The binder studied here covers a mostly helical surface of S-adenosylmethionine decarboxylase from a viral metagenome, where hydrophobic side chains lie among acidic ones. It is a nanobody, with three variable loops (CDR1, CDR2 and CDR3) on a framework. All structures and binding effects below are computed, so however believable they seem, none has been measured.

Target: MNSSHPIITKGTHIILDLKEIENNEILKYEKDIREILDIISIEFKLNVVGRIIHQFEPFGVTGVYVLSESHLSIHTFVEEKKIAMDLYTCKDFDENERLITFIKNIFNPCVCDYKIIDR

Starting binder: QVQLQESGGGLVQAGGSLRLSCAASGSISDKNLLGWYRQAPGKQRELVAAIITARHLAYANSVKGRFTISRDNAANTVYLQMNSLKPEDTAVYYCNVARSDDLDDVSDYWGQGTQVTVSS

Predicted structure:
């Protein structure tokens, strides 16, 4: 018998590089980055099923959120005042521009380079 | 449960000022997002200003230098001071407070909104 529910294999992958972030305090510590990723997850209804967040010494954070839709990741480069982020979701995510704008408003980078990839 | 009530909206001429208030029925001191959003007709809701992680202030580029978000934990109130208002600021403004420090215990509360209309 064929499946009664189609399997969704298409996805959208957003890759973000945020540069020249004026307030680099927000980049330093796990707690701040965790709360920001949680806020993004709530705002865009991303279902987080697991997470690993690592604090580097003396500063810097790598975080990976496992989503039922795929993943959300962040790397902060405190001395370079930069963030690398990506979000991959297996569903039709039609809020790409709103998401990018939301993240820009949180971190206030002077430069935001991004790519949106259909997979 | 936390209920939020916005006030302070209205009609104002361009260049004018308004102060929005968001009164909460419960404590806001344990929330890691206190924010103001706005939605103009036919547009998606956008973040205007937020206090994140209790100390980081975030603003939409279009309002920087003109709007200031603040909080009074004792009064359970979030404010948005809006100066140098432009017709483009015309929207319904919504207060949001949220907590998610473990994603298993998420709270996310919204007000009903208050209209701000800026006439030229």
């Amino acid at each position: 018998m064929n499946s009664s529910h189609p399997i969704i294999t298409k996805g959208t992958h957003i890759i973000l590089d945020l540069k020249e972030i004026e307030n680099n305090e927000i980049l330093k510590y796990e707690k701040d980055i965790r709360e920001i990723l949680d806020i993004i997850s709530i705002e865009f209804k991303l279902n987080v099923v697991g997470r690993i967040i690592h604090q580097f010494e003396p500063f810097g954070v790598t975080g990976v959120y496992v989503l039922s839709e795929s993943h959300l990741s962040i790397h902060t480069f405190v001395e370079e005042k930069k963030i690398a982020m990506d979000l991959y979701t297996c569903k039709d995510f039609d809020e790409n521009e709103r998401l990018i704008t939301f993240i820009k408003n949180i971190f206030n980078p002077c430069v935001c380079d991004y790519k949106i990839i259909d997979r | 449960q936390v209920q939020l009530q916005e006030s302070g909206g209205g009609l104002v001429q361009a260049g004018g000022s308004l102060r929005l208030s968001c009164a909460a029925s419960g404590s806001i001191s344990d929330k890691n997002l206190l924010g103001w959003y706005r939605q103009a007709p036919g547009k998606q809701r956008e973040l205007v200003a937020a206090i994140i992680t209790a100390r980081h202030l975030a603003y939409a580029n279009s309002v920087k230098g003109r709007f200031t978000i603040s909080r009074d934990n004792a009064a359970n109130t979030v404010y948005l001071q809006m100066n140098s208002l432009k017709p483009e600021d015309t929207a319904v403004y919504y207060c949001n407070v949220a907590r998610s420090d473990d994603l298993d215990d998420v709270s996310d509360y919204w007000g009903q909104g208050t209209q701000v209309t800026v006439s030229s």

Residues are numbered sequentially along each chain, without an antibody numbering scheme. Every substitution is in the binder, and each mutant is built on and compared with the running best, initially the starting binder.

## Mutant 1

Problem: Binder R55 in CDR2 forms a salt bridge with target D32, and S100 in CDR3 rests against target D38. What follows from R to P at position 55 and S to G at position 100?

Solution: The predicted loss is large, and no reliable bound arrangement emerges. Proline cannot reach D32 as arginine does, and glycine loosens the backbone; either could be responsible.

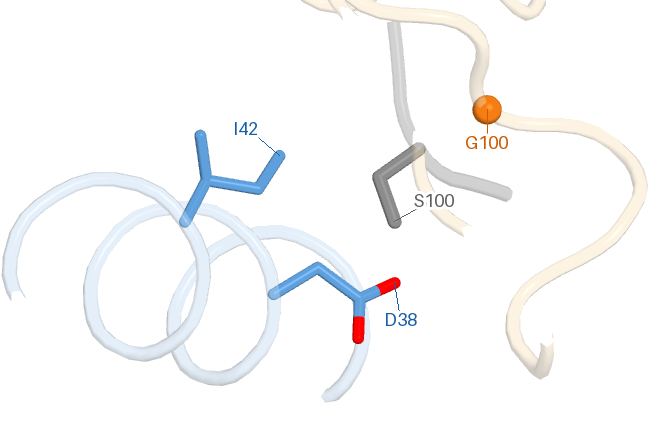
S to G at position 100 is shown near target D38 and I42, with the old side chain gray, the new one orange and target residues blue. These views use one predicted model apiece and draw its polar contacts as dashes; only those that persist from model to model count as bonds in the text.

## Mutant 2

Problem: Binder D108 in CDR3 lies against target I42. How does D to M at position 108 fare?

Solution: Predicted binding is essentially unchanged, and the running best stays. Methionine also meets I42, with no evident benefit from being hydrophobic.

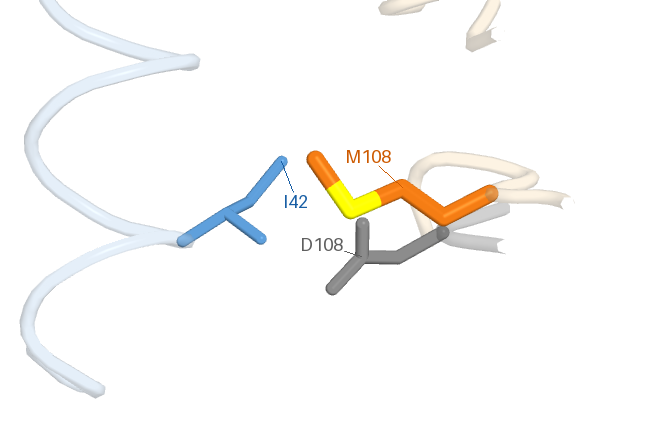
D to M at position 108 is shown with target I42.

## Mutant 3

Problem: In CDR2, binder I52 contacts target I39 and I106, while T53 hydrogen-bonds to target D32 and touches E35. What about I to V at position 52 with T to K at position 53?

Solution: The mutant is predicted to bind far more weakly and cannot be placed with confidence. Although lysine complements the acids in charge, it may be too long for threonine's place. The shorter valine could also contribute.

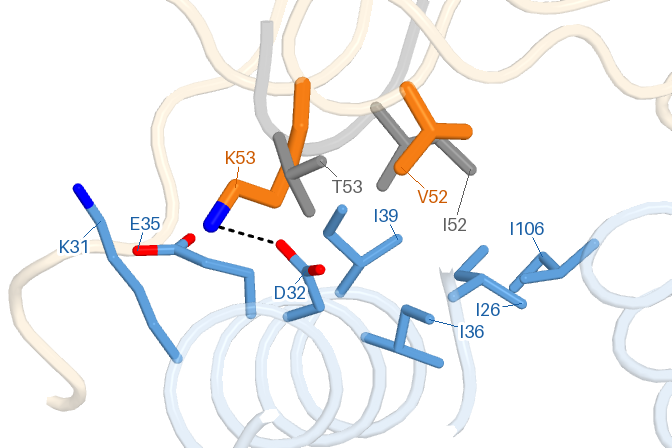
The substitutions at positions 52 and 53 are shown near target D32, E35, I39 and I106.

## Mutant 4

Problem: Binder I52 spans target I39 and I106, and S100 touches target D38. What happens with I to V at position 52 and S to N at position 100?

Solution: The modelled interaction gets weaker. V52 keeps I39 but loses I106, while N100 meets D38 and I42. Lost hydrophobic contact may matter, though neither substitution is isolated. Valine still permits a bound arrangement here, casting suspicion on lysine in mutant 3.

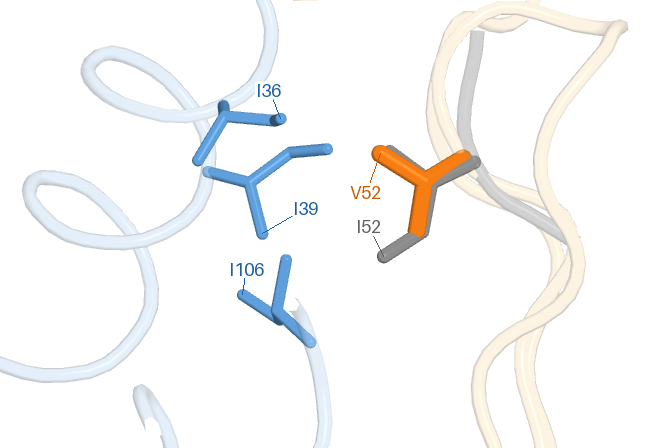
I to V at position 52 is shown with target I36, I39 and I106.

## Mutant 5

Problem: Binder S100 sits against target D38. What does S to P at position 100 do alone?

Solution: Expected affinity holds about level, so proline is not kept. It contacts both D38 and I42, suggesting that the loop tolerates a rigid residue without a hydroxyl.

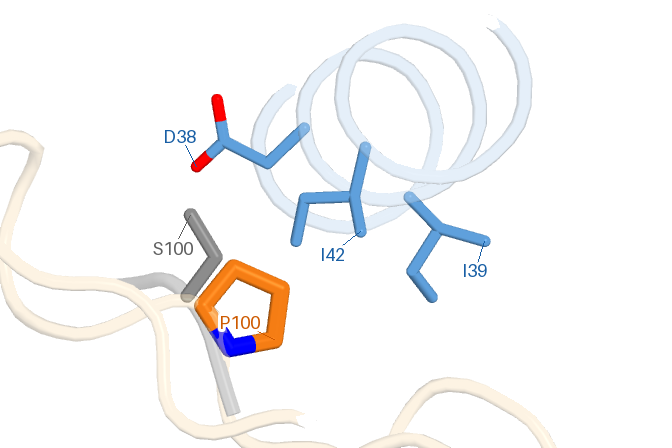
S to P at position 100 is shown with target D38, I39 and I42.

## Mutant 6

Problem: Binder R55 pairs with target D32, and Y59, also in CDR2, grazes target N105. What comes of R to A at position 55 and Y to A at position 59?

Solution: The pair is expected to reduce affinity sharply, and the binder's placement becomes uncertain. As in mutant 1, position 55 probably falls short of D32, but removing the tyrosine ring could also disturb the binder.

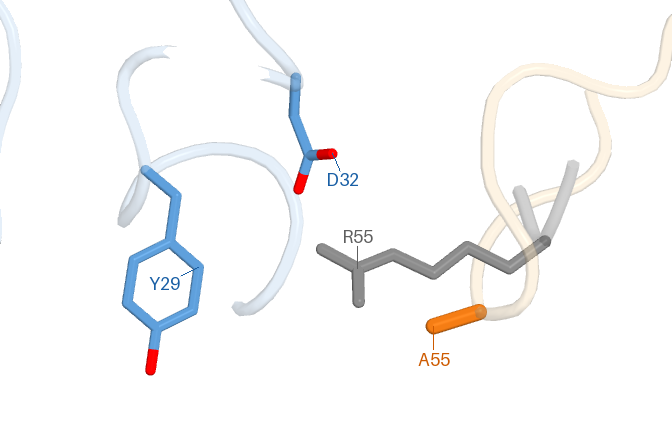
R to A at position 55 is shown with target Y29 and D32.

## Mutant 7

Problem: Binder I52 lies on target I39 and I106, and D101 in CDR3 brushes target R34, D38 and R51. How do I to D at position 52 and D to N at position 101 fare?

Solution: They are expected to hurt badly, leaving no trustworthy model of the complex. Burying a carboxylate against isoleucines is the likely cost, although the lost charge at position 101 may add to it.

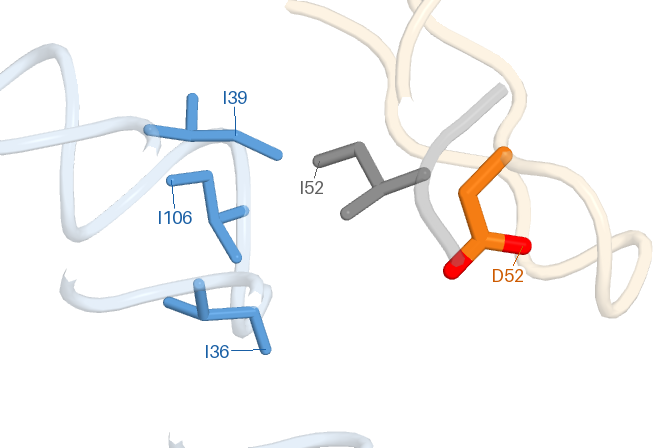
I to D at position 52 is shown near target I36, I39 and I106, with the mutant laid onto the earlier design's pose.

## Mutant 8

Problem: Binder L33 in CDR1 contacts target I39, and D102 in CDR3 only skims target R51. What follows from L to I at position 33 and D to S at position 102?

Solution: The modelled interaction gets much weaker, with no dependable placement. Isoleucine branches nearer the backbone and may fit poorly, while serine gives up a charge near R51. The contacts cannot separate these explanations.

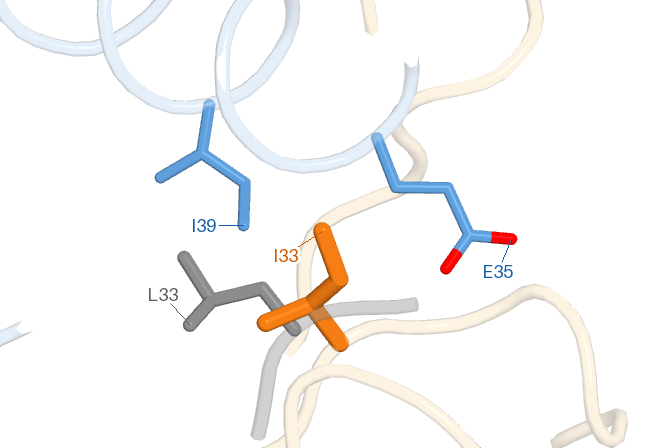
L to I at position 33 is shown with target E35 and I39.

## Mutant 9

Problem: Binder L103 in CDR3 touches target D38 on a helix and V48 and Y65 on strands. What does L to I at position 103 do?

Solution: No appreciable change is predicted, and leucine stays. Isoleucine trades D38 and Y65 for target V49 while keeping V48, apparently an even exchange.

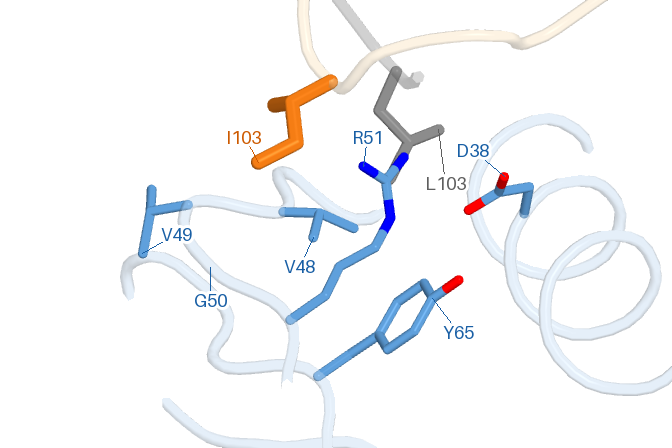
L to I at position 103 is shown with target residues including D38, V48, V49 and Y65.

## Mutant 10

Problem: Binder S100 contacts target D38, and D108 contacts target I42. What happens with S to D at position 100 and D to V at position 108?

Solution: The result is a predicted loss. The binder shifts, leaving D100 only brushing target E35, while V108 still meets I42. Repulsion from D38 may drive the move, though valine's share is unknown.

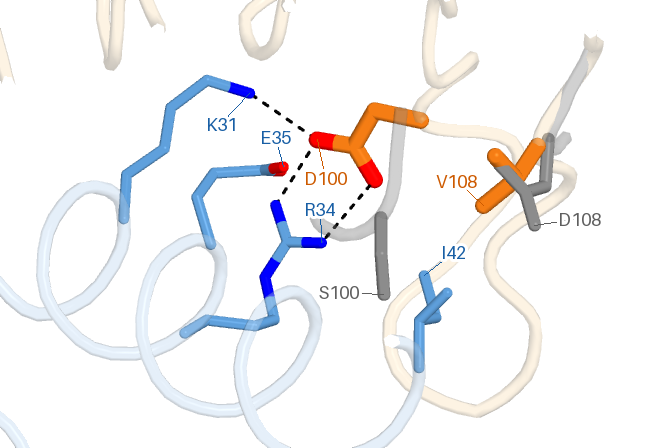
The substitutions at positions 100 and 108 are shown near target R34, E35 and I42, with the old binder laid onto the new pose.

## Mutant 11

Problem: Binder N32 in CDR1 touches target E35, and D102 grazes target R51. What about N to D at position 32 with D to T at position 102?

Solution: Much weaker binding is predicted, and the model finds no convincing placement. The short aspartate may suit position 32 poorly, but this mutant also shares the removal of D102 with mutant 8.

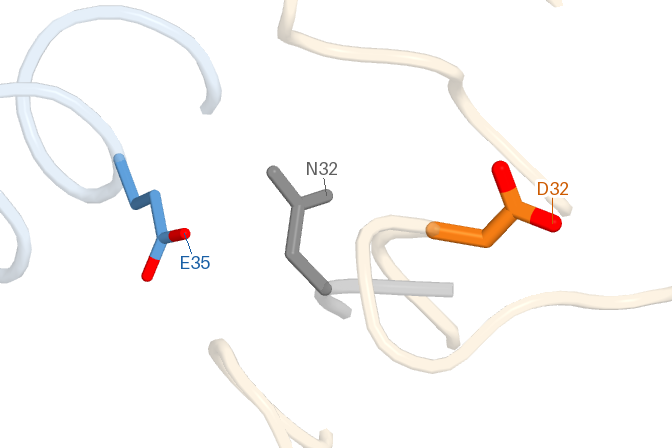
N to D at position 32 is shown with target E35.

## Mutant 12

Problem: Binder I52 contacts target I39 and I106, whereas A98 in CDR3 has no steady contact. How do I to V at position 52 and A to I at position 98 fare?

Solution: They are expected to enhance affinity, and this mutant becomes the running best. I98 reaches target I42, V52 only grazes target I36, I39 and I106, and binder N32 gains a hydrogen bond to target E35. The new isoleucine pairing plausibly outweighs looser contact at position 52, though it is not tested alone.

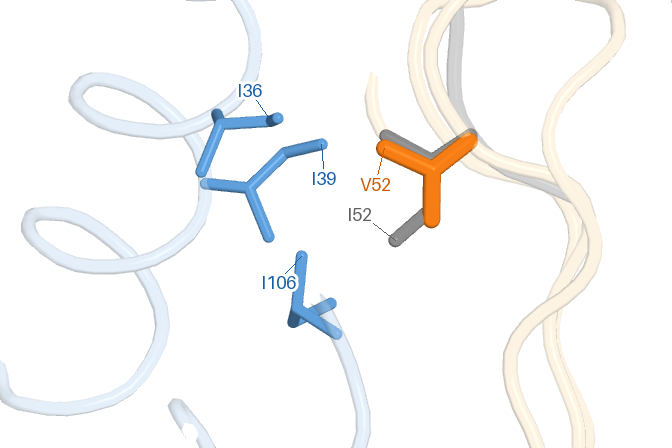
I to V at position 52 is shown beside target I36, I39 and I106.

## Mutant 13

Problem: Binder S107 in CDR3 makes no lasting contact with the target. What does S to E at position 107 do?

Solution: The modelled interaction gets stronger, and E107 is carried forward. It makes no steady contact either, but binder L103 gains target D38 and I42, while S100 loses its hydrogen bond and close contact with D38. The loop may settle differently; the contacts do not show why.

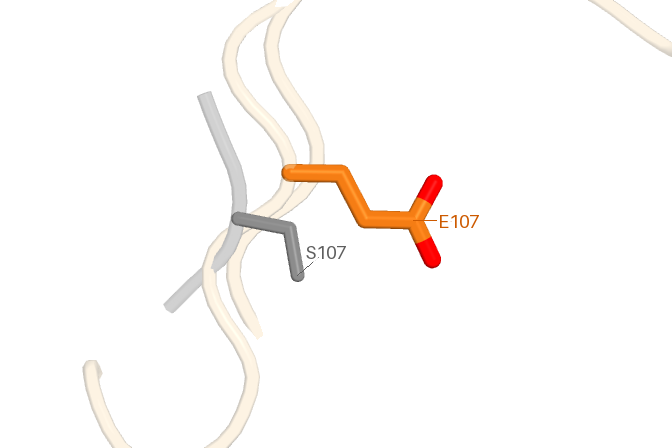
S to E at position 107 is shown, with no target residue close enough to draw.

## Mutant 14

Problem: Binder N32 hydrogen-bonds to target E35 and touches I39, while L103 contacts target D38, I42, V48 and R51. What follows from N to K at position 32 and L to M at position 103?

Solution: This pair is expected to hurt, so mutant 13 remains the running best. K32 forms a salt bridge with E35 but leaves I39, and M103 keeps only D38. The lost packing probably costs more than an exposed salt bridge returns.

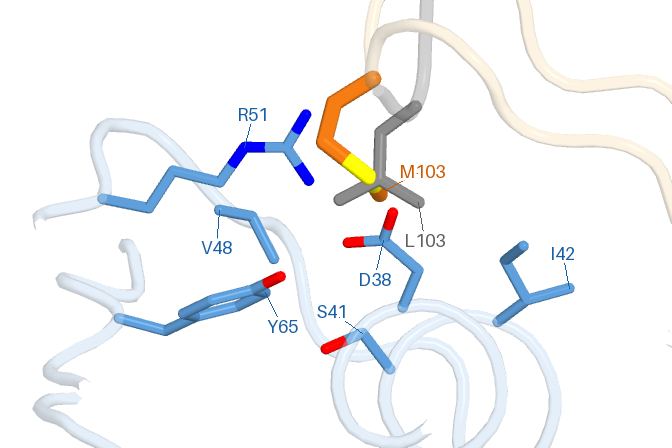
L to M at position 103 is shown with target residues including D38, I42, V48 and R51.

## Mutant 15

Problem: Binder A54 in CDR2 has no steady contact, and S100 now only brushes target D38 and I42. What comes of A to G at position 54 and S to T at position 100?

Solution: The mutant is predicted to bind more tightly and becomes the running best. T100 settles against I42, perhaps through its extra methyl group. G54 makes no steady contact but may ease the turn of CDR2, so the credit stays undivided.

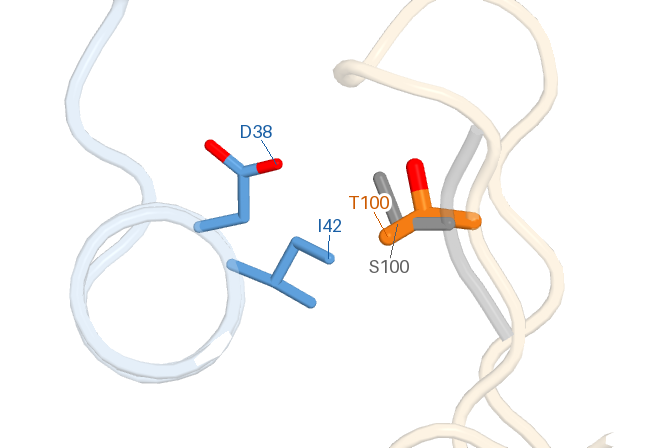
S to T at position 100 is shown with target D38 and I42.

## Mutant 16

Problem: Binder N32 hydrogen-bonds to target E35, and R55 forms its salt bridge with target D32. What happens with N to E at position 32 and R to Y at position 55?

Solution: A predicted gain makes this the running best. Y55 lies against D32 and hydrogen-bonds to it, suggesting that reach and a hydrogen-bond donor can replace positive charge. Binder T100 also gains target D38.

Other changes leave the gain only partly explained. Binder E32 touches target E35 despite their like charges, and binder T53 loses E35. Framework R45 loses both a salt bridge with target E43 and a like-charge encounter with target R98.

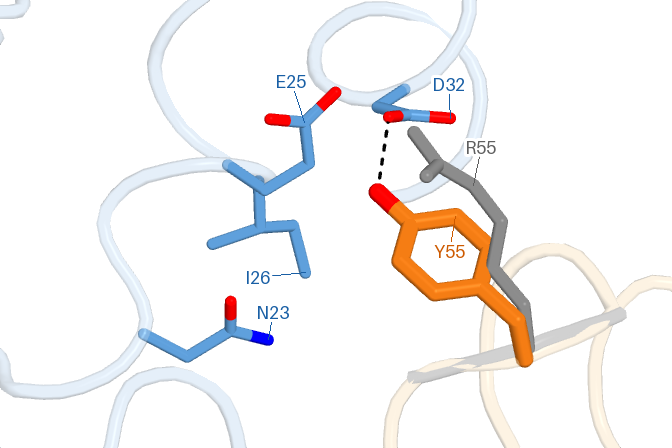
R to Y at position 55 is shown with target N23, E25, I26 and D32.

## Mutant 17

Problem: Binder D108 still lies against target I42. How does D to Q at position 108 fare?

Solution: Predicted affinity scarcely moves, and aspartate stays. Glutamine only skims target I42 and E43. As with methionine, the charge here seems to matter little.

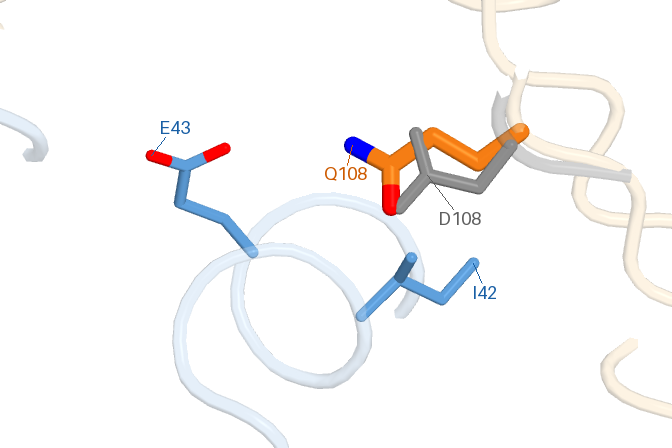
D to Q at position 108 is shown with target I42 and E43.

## What this target wants

Mutant 16 is the best design overall, with a confidently modelled interface and much tighter predicted binding than the start. It carries E32, V52, G54, Y55, I98, T100 and E107.

Final binder: QVQLQESGGGLVQAGGSLRLSCAASGSISDKELLGWYRQAPGKQRELVAAIVTGYHLAYANSVKGRFTISRDNAANTVYLQMNSLKPEDTAVYYCNVIRTDDLDDVEDYWGQGTQVTVSS

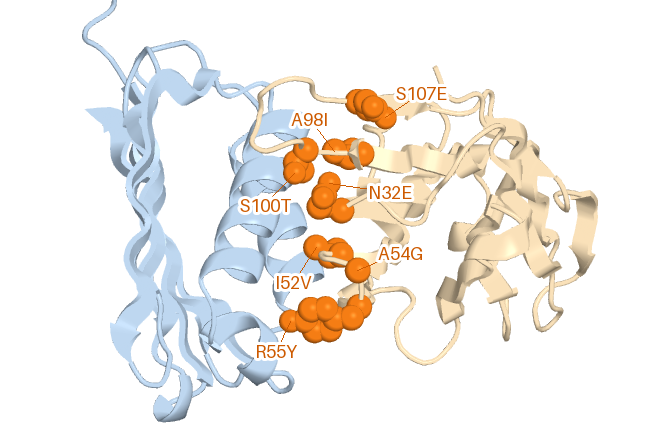
The final complex is shown with the target pale blue, the binder pale orange and the side chains that differ from the start as orange spheres.

The predictions favor hydrophobic cover for the target's helices. Binder I98, T100, L103 and V106 gather around target I42, with L103 also reaching V48. Binder L33 covers target I39, and framework Y37 and L47 cover target F102.

Around this core, they favor well-placed polar groups. Position 55 seems to need a long hydrogen-bond donor, tyrosine or arginine, for target D32, with compact T53 beside it. Binder H56 hydrogen-bonds to target N23 and the backbone of I106, and Y37 to target E43, though neither binder position is varied. Binder D102 ends up in a salt bridge with target R34, and both mutants lacking it fare poorly in the model. Position 108 tolerates varied chemistry.

The predictions argue against aspartate at position 52 or 100, lysine at 53, proline or alanine at 55, and trading L103's broad contact for methionine. Each warning comes from paired substitutions and is therefore provisional. Charge alone is a poor guide at position 32, where glutamate appears in a predicted gain while aspartate and lysine appear in predicted losses.